Researcher: How does a helical minibinder hold on to a surface where exposed hydrophobic side chains lie among acidic groups and open loop backbone? That is the problem at this site on tRNA(adenine(34)) deaminase from Spiroplasma.

The target sequence is: MNNKKYLKVAVSLAKKAIKNNDIPVGAVVVDQNGRIIGRGYNRKEKDQNPFHHAEVIAIQQACKQRGSWRLEECIIYSTLEPCLMCLGTILQARISWIVFGLESEKFGSIKTLEKLKINENFNHSVGYTYEPIADSKEMLQAFFGQLRTQNGMI

The starting binder, 87 residues long, is: SKDNETHLRYYRHLVKQHAKRAIRIARAAGDKRAVRRVRRLARKVIRLIARLAKKGEDVSDREVARARRETRKHLRKVKRIARRAAQ

Predicted complex (target, then binder):
């Protein structure tokens, strides 16, 4: 499977969040056969719902598509390192692997996964790959630049 | 290629993850033979993947496809063993 292919699909989804003033994050869930079975983009502002991160929405769609809460053997691709809530959702859905396109210093959860030894202490473990993609970084920088200009905080 | 290296890491993770789950189910059922069989199956596939991973980025598409096939066979076998142990 080509990690950059799926991350680029997630980037395209992330762009949809911008018109709602949502942070532009996109995610896809891919099954063991390479099919995208879940798609999501941030809808926290649009839906006024703190659970509506791209990853959670993609997981919900994948579960509906599969008719099961179990997403075993699936890979989730996210344009940004998943936060702690999304990591917990990934673990609960039994997703096997995370691929993310940009690290998140303030909200990323991969260091927490390692520090708390979650894979050693819990019934389900998850692997991850950081696959940097410039589109993710550029899009977030543009979004936060525009947000600062709109709010007069620059 | 780096994609091929990543796929080998993913397949090794799947083999370990599903073996651990199947062992937990077999132990809960008191089926020691099933536990030993799952461990043996997992060790065989992990050894194959480890040999391929030593090639780093030079691992070929054919070699990754072999790892995929062996991983899928392992997953089917350990799921079946766990299901029978749980009956």
């Amino acid at each position: 499977m080509n990690n950059k292919k799926y991350l680029k699909v997630a980037v395209s989804l992330a762009k949809k969040a911008i018109k709602n003033n949502d942070i532009p994050v996109g995610a896809v869930v891919v099954d063991q056969n390479g099919r995208i079975i879940g798609r999501g983009y941030n809808r926290k502002e649009k839906d006024q719902n703190p659970f509506h991160h791209a990853e959670v929405i993609a997981i919900q769609q994948a579960c509906k598509q599969r008719g099961s809460w179990r997403l075993e053997e699936c890979i989730i691709y996210s344009t940004l390192e998943p936060c702690l809530m999304c990591l917990g959702t990934i673990l609960q859905a039994r997703i096997s692997w995370i691929v993310f396109g940009l690290e998140s210093e303030k909200f990323g959860s991969i260091k927490t996964l390692e520090k708390l030894k979650i894979n050693e202490n819990f019934n389900h473990s998850v692997g991850y790959t950081y696959e940097p993609i410039a589109d993710s970084k550029e899009m977030l920088q543009a979004f936060f630049g525009q947000l600062r200009t709109q709010n007069g905080m620059i | 290629s780096k994609d091929n290296e990543t796929h080998l890491r993913y397949y090794r993770h799947l083999v370990k993850q599903h073996a651990k789950r199947a062992i937990r189910i077999a132990r809960a059922a008191g089926d020691k033979r099933a536990v030993r069989r799952v461990r043996r199956l997992a060790r065989k596939v992990i050894r194959l993947i480890a040999r391929l991973a030593k090639k780093g980025e030079d691992v070929s598409d054919r070699e990754v496809a072999r790892a995929r096939r062996e991983t899928r066979k392992h997953l089917r076998k350990v799921k079946r063993i766990a299901r029978r142990a749980a009956q």

Modeller: The binder meets the site with helices 1 and 3. All structures and binding outcomes here are computed predictions, and none comes from an assay. Each step makes one mutation in the baseline, the best design so far.

Researcher: In helix 1, binder R21 forms a salt bridge with target E72 but sits near target R94. What does R to L at position 21 do?

Modeller: Predicted affinity falls, and the binder has no reliable placement. Losing the salt bridge probably costs more than relieving the repulsion saves. R21 stays.

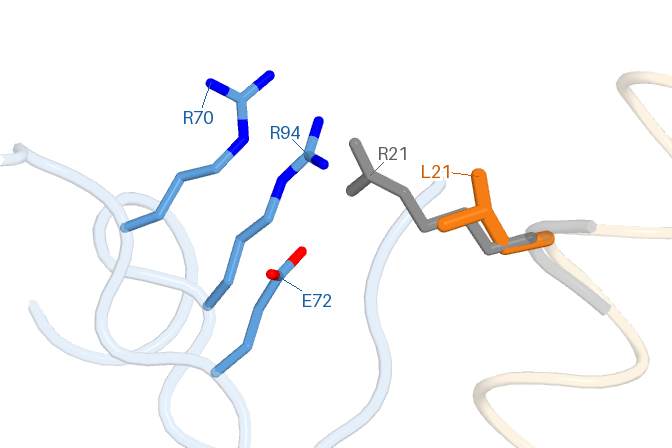
R to L at position 21, with the old side chain gray, the new one orange and target R70, E72 and R94 blue. The close-ups each come from a single predicted structure, whose polar contacts are dashed; the description keeps to bonds found in a majority of the models.

Researcher: Binder Y10, in helix 1, lies against target I75 and W97 and hydrogen-bonds to the E73 backbone. What about Y to R at position 10?

Modeller: The calculation disfavors it and leaves the binding geometry uncertain. A charged, flexible chain is likely a poor cover for that hydrophobic patch.

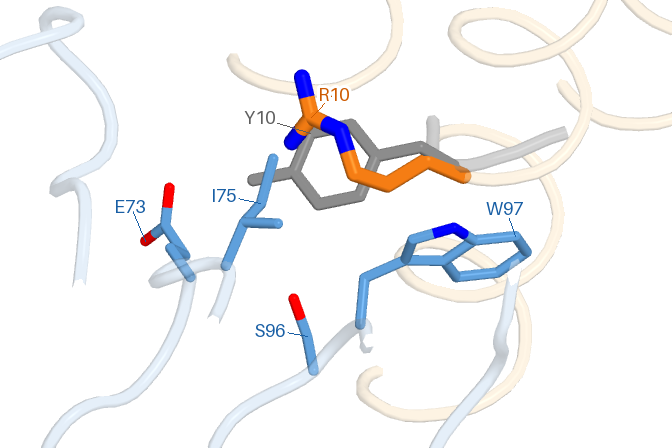
Y to R at position 10, with target E73, I75, S96 and W97.

Researcher: Binder H7, also in helix 1, touches target M1 and hydrogen-bonds to its backbone. And H to Y at position 7?

Modeller: Predicted affinity is about level, so H7 remains. Tyrosine keeps both interactions. Binder D3 and T6 gain hydrogen bonds to target N3, and D3 touches target N2, without evident benefit.

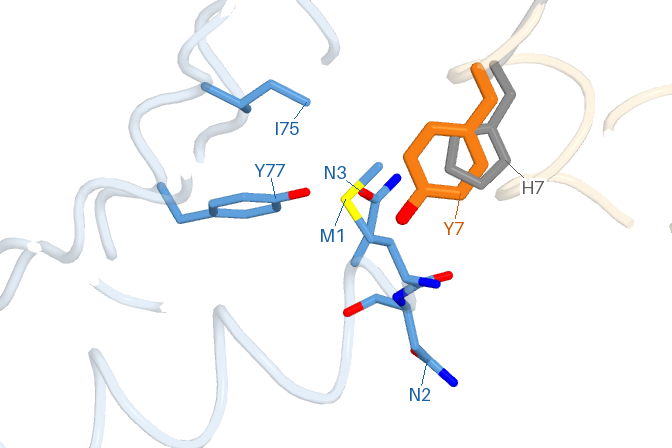
H to Y at position 7, with target M1, N2 and N3.

Researcher: Binder L14, midway along helix 1, rests against target E73. How does L to I at position 14 fare?

Modeller: It roughly ties, and leucine stays. Isoleucine still touches E73, while binder R24 gains a hydrogen bond to the target N123 backbone. A similar aliphatic side chain seems to serve equally well.

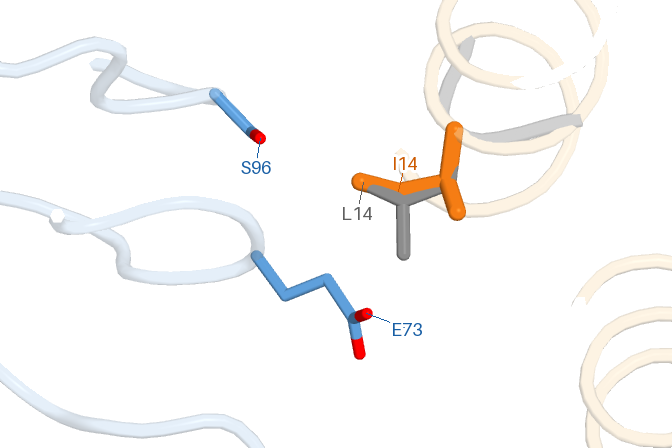
L to I at position 14, beside target E73 and S96.

Researcher: With that leucine against a glutamate, what follows from L to K at position 14?

Modeller: Predicted affinity falls sharply, and no dependable complex emerges. There are no contacts to explain it, but lysine may be costly to strip of water here, even beside an opposite charge.

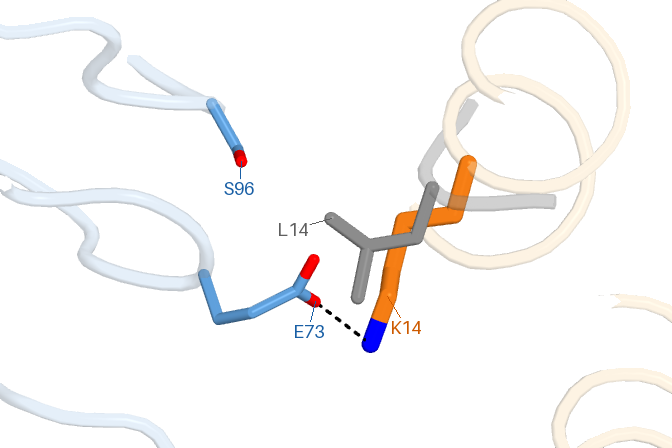
L to K at position 14, beside target E73 and S96.

Researcher: In helix 1, binder Q17 hydrogen-bonds to target S96, H124 and the S125 backbone. What of Q to L at position 17?

Modeller: The score hardly moves, and Q17 is retained. Leucine lies against H124, and that packing may offset the lost hydrogen bonds.

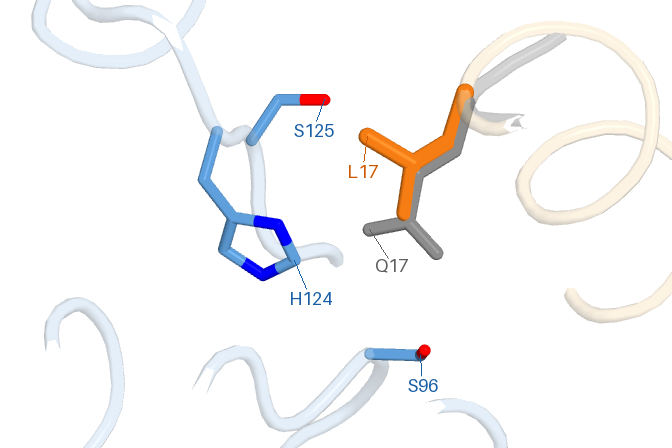
Q to L at position 17, with target S96, H124 and S125.

Researcher: Back at binder H7, against target M1, what does H to S at position 7 do?

Modeller: Predicted affinity rises, and S7 enters the baseline. Serine keeps the M1 backbone hydrogen bond without the packing. Binder D3 now touches M1, and binder K20 bonds to the target N119 backbone. A residue smaller than histidine or tyrosine may let the helix settle better.

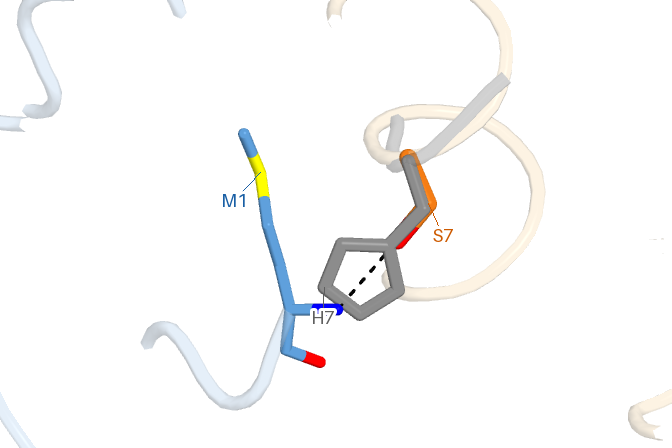
H to S at position 7, beside target M1.

Researcher: In helix 3, binder L75 leans on target E73. What happens with L to K at position 75?

Modeller: The calculation favors it, so K75 is carried forward. It forms a salt bridge with E73, which also gains a hydrogen bond from binder H18. Binder K79 loses its own bridge to E73, and binder R72 its bond to the target Q32 backbone. Position 75 may be the better place from which to pair with this carboxylate.

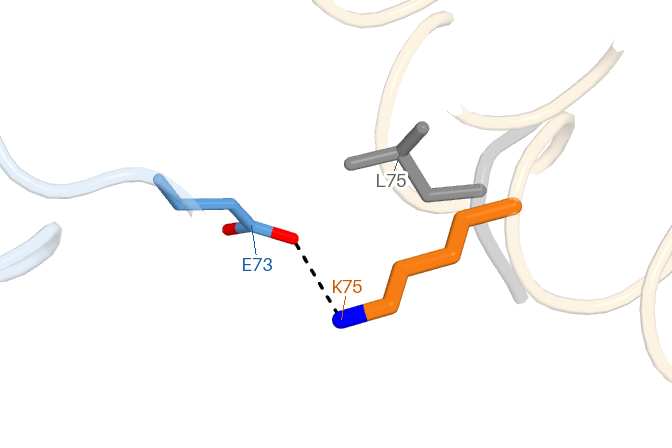
L to K at position 75, beside target E73.

Researcher: Binder Y10 now touches target M1 as well as I75 and W97, and still bonds to the E73 backbone. What about Y to M at position 10?

Modeller: It is inferior by the score. Methionine keeps the hydrophobic contacts but loses the hydrogen bond, and binder H13 and Q17 lose their bonds to target S96. Tyrosine probably suits this spot because it supplies both a ring and a hydroxyl.

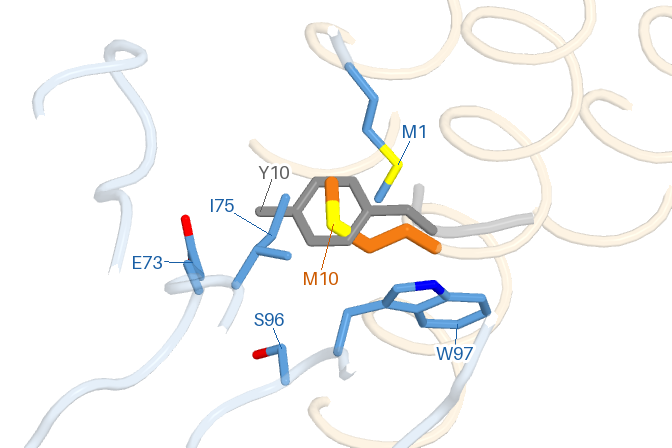
Y to M at position 10, with target M1, E73, I75, S96 and W97.

Researcher: Early in helix 1, binder T6 contacts target M1 and T129. How does T to I at position 6 compare?

Modeller: Predicted affinity is essentially unchanged, and the baseline stands. Isoleucine keeps both contacts, while binder R9 loses its hydrogen bond to T129. Extra hydrophobicity appears to bring no net gain.

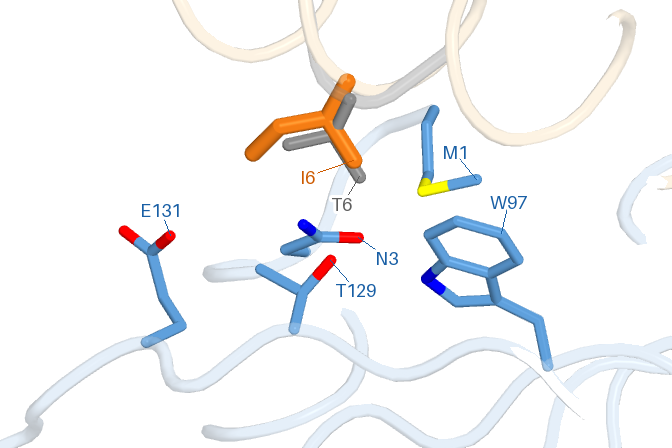
T to I at position 6, with target M1, N3 and T129.

Researcher: Binder L14 still rests on target E73. And L to Y at position 14?

Modeller: The calculation strongly disfavors it. Tyrosine touches E73, but binder Y10 loses its bond to that residue's backbone, and binder D3 leaves target M1. The large ring probably pushes its neighbors out of position.

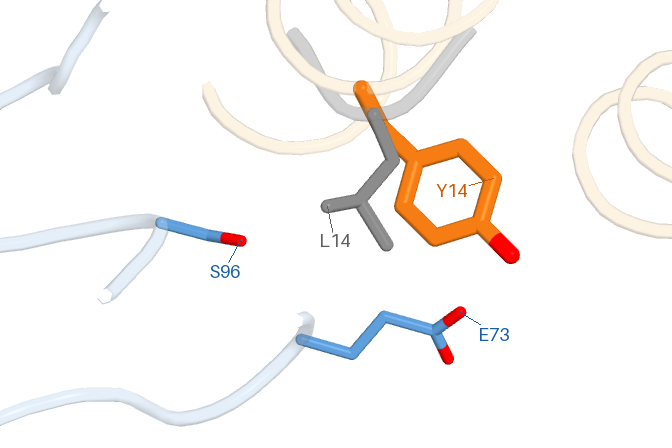
L to Y at position 14, beside target E73 and S96.

Researcher: Where binder T6 meets target M1 and T129, what does T to D at position 6 give?

Modeller: A design that is superior by the score, so D6 joins the baseline. Aspartate keeps those contacts and hydrogen-bonds to target N3 and T129, while binder D3 bonds to the N3 backbone. These bonds seem to outweigh the like charge of nearby target E131.

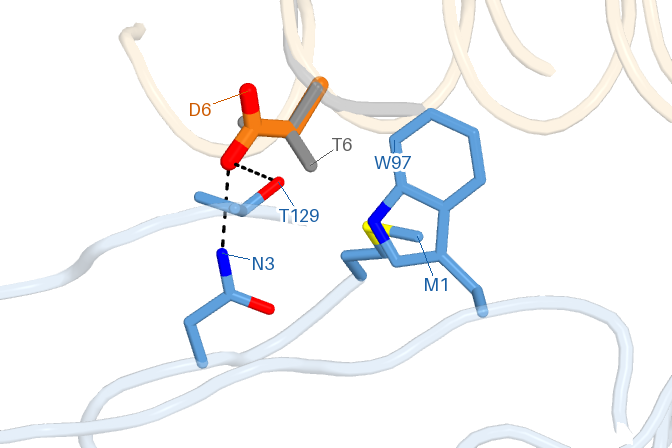
T to D at position 6, with target M1, N3, W97 and T129.

Researcher: Binder R72, in helix 3, now only grazes target Q32 and N33. What about R to A at position 72?

Modeller: The calculation is indifferent, and R72 stays. Alanine makes no lasting target contact, suggesting that arginine contributes little in this baseline.

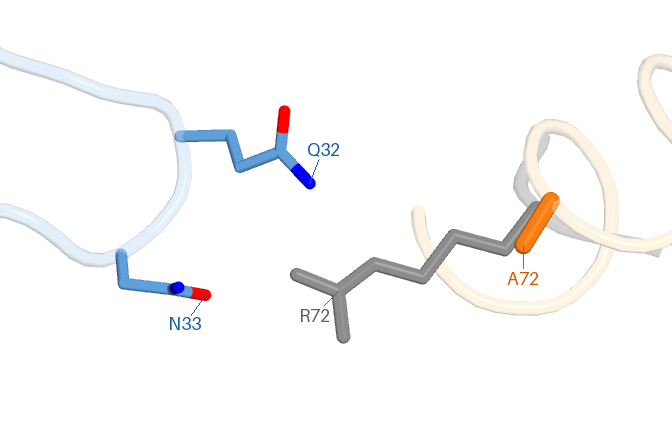
R to A at position 72, with target Q32 and N33.

Researcher: At the contact between binder L14 and target E73, how does L to H at position 14 fare?

Modeller: Predicted affinity falls. Histidine touches E73 and hydrogen-bonds to target S96, but binder H13 loses its hold on S96, as does Q17. The new bond apparently displaces more useful ones.

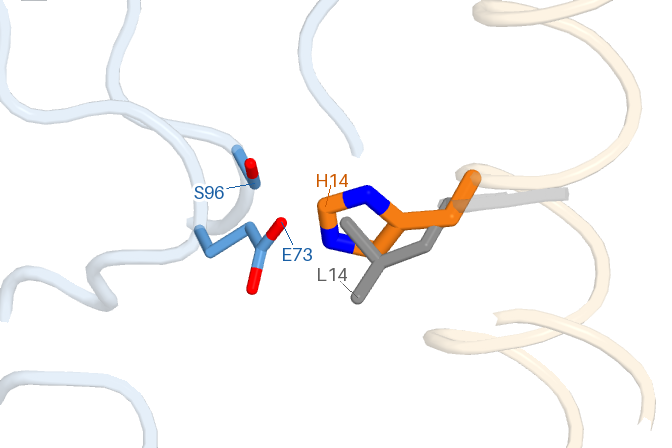
L to H at position 14, beside target E73 and S96.

Researcher: Binder K20, in helix 1, currently hydrogen-bonds to the target F122 backbone. What of K to R at position 20?

Modeller: The two are comparable by the score, so lysine remains. Arginine keeps that bond and adds others to target S125 and the N119 backbone. The contacts don't explain the lack of gain.

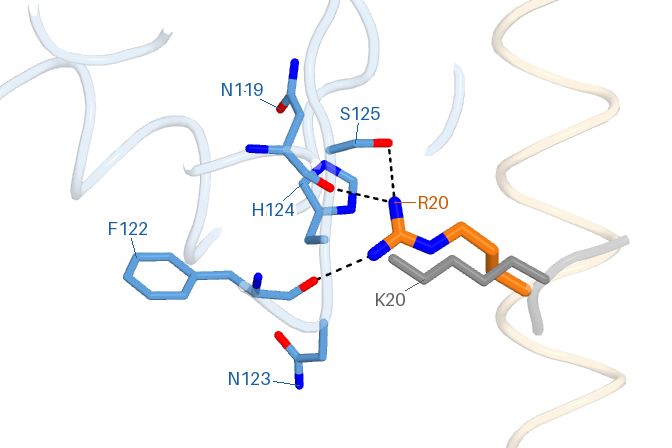
K to R at position 20, with target N119, F122 and S125.

Researcher: Binder H18, in helix 1, touches and hydrogen-bonds to target E73. What does H to F at position 18 do?

Modeller: Predicted affinity holds steady, and H18 is kept. Phenylalanine preserves the contact without the hydrogen bond, so that bond may be worth little.

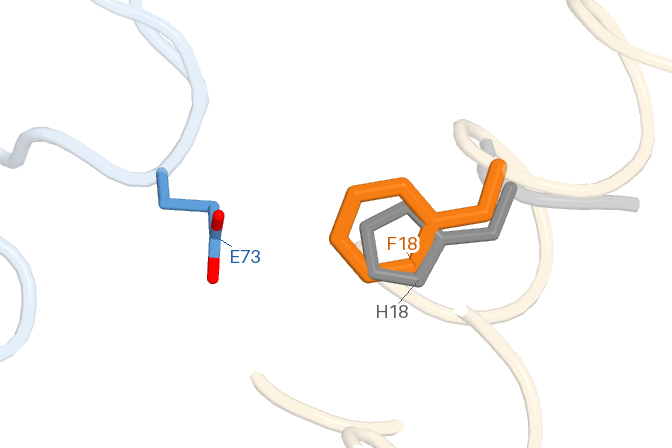
H to F at position 18, beside target E73.

Researcher: Binder D6 touches target M1 and bonds to N3 and T129, close to E131. And D to Y at position 6?

Modeller: This mutation is disfavored by the calculation. Tyrosine only lies against T129, and binder D3 loses its bond to the target N3 backbone. Removing the repulsion probably cannot repay the lost hydrogen bonds.

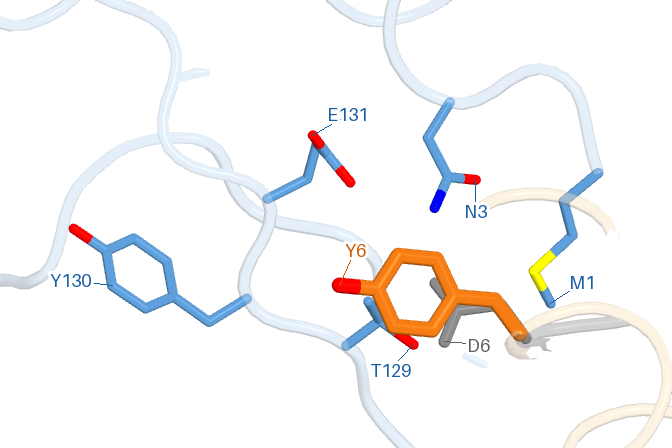
D to Y at position 6, with target M1, N3, T129 and E131.

Researcher: Which design is best overall?

Modeller: The one combining T to D at position 6, H to S at position 7 and L to K at position 75. Its predicted affinity is far above the start's, and its interface is modelled with confidence.

Its sequence is: SKDNEDSLRYYRHLVKQHAKRAIRIARAAGDKRAVRRVRRLARKVIRLIARLAKKGEDVSDREVARARRETRKHKRKVKRIARRAAQ

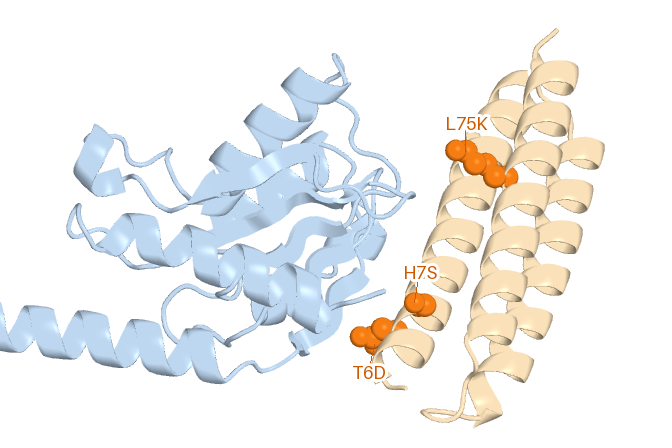
The whole final complex, with the target pale blue, the binder pale orange and the side chains that differ from the start as orange spheres.

Researcher: What does this target want from a binder?

Modeller: The predictions favor an interface carried mainly by helix 1. Binder Y10 covers target M1, I75 and W97 while bonding to the E73 backbone. Binder R9 and H13 also contact W97 and bond to target backbone, though no step tests them. Near the target's N-terminus, the calculation prefers a hydrogen-bonding aspartate at binder position 6 and a small serine at 7. For the acidic loop, it favors positive partners: binder R21 for target E72, and binder K75 for target E73.

Binder position 14 does best with leucine or isoleucine, while 17, 18, 20 and 72 tolerate the mutations tried. The predictions argue against charged or aromatic residues at 14, against arginine or methionine at 10, and against giving up the hydrogen bonds at 6 or the salt bridge at 21 to escape a nearby like charge.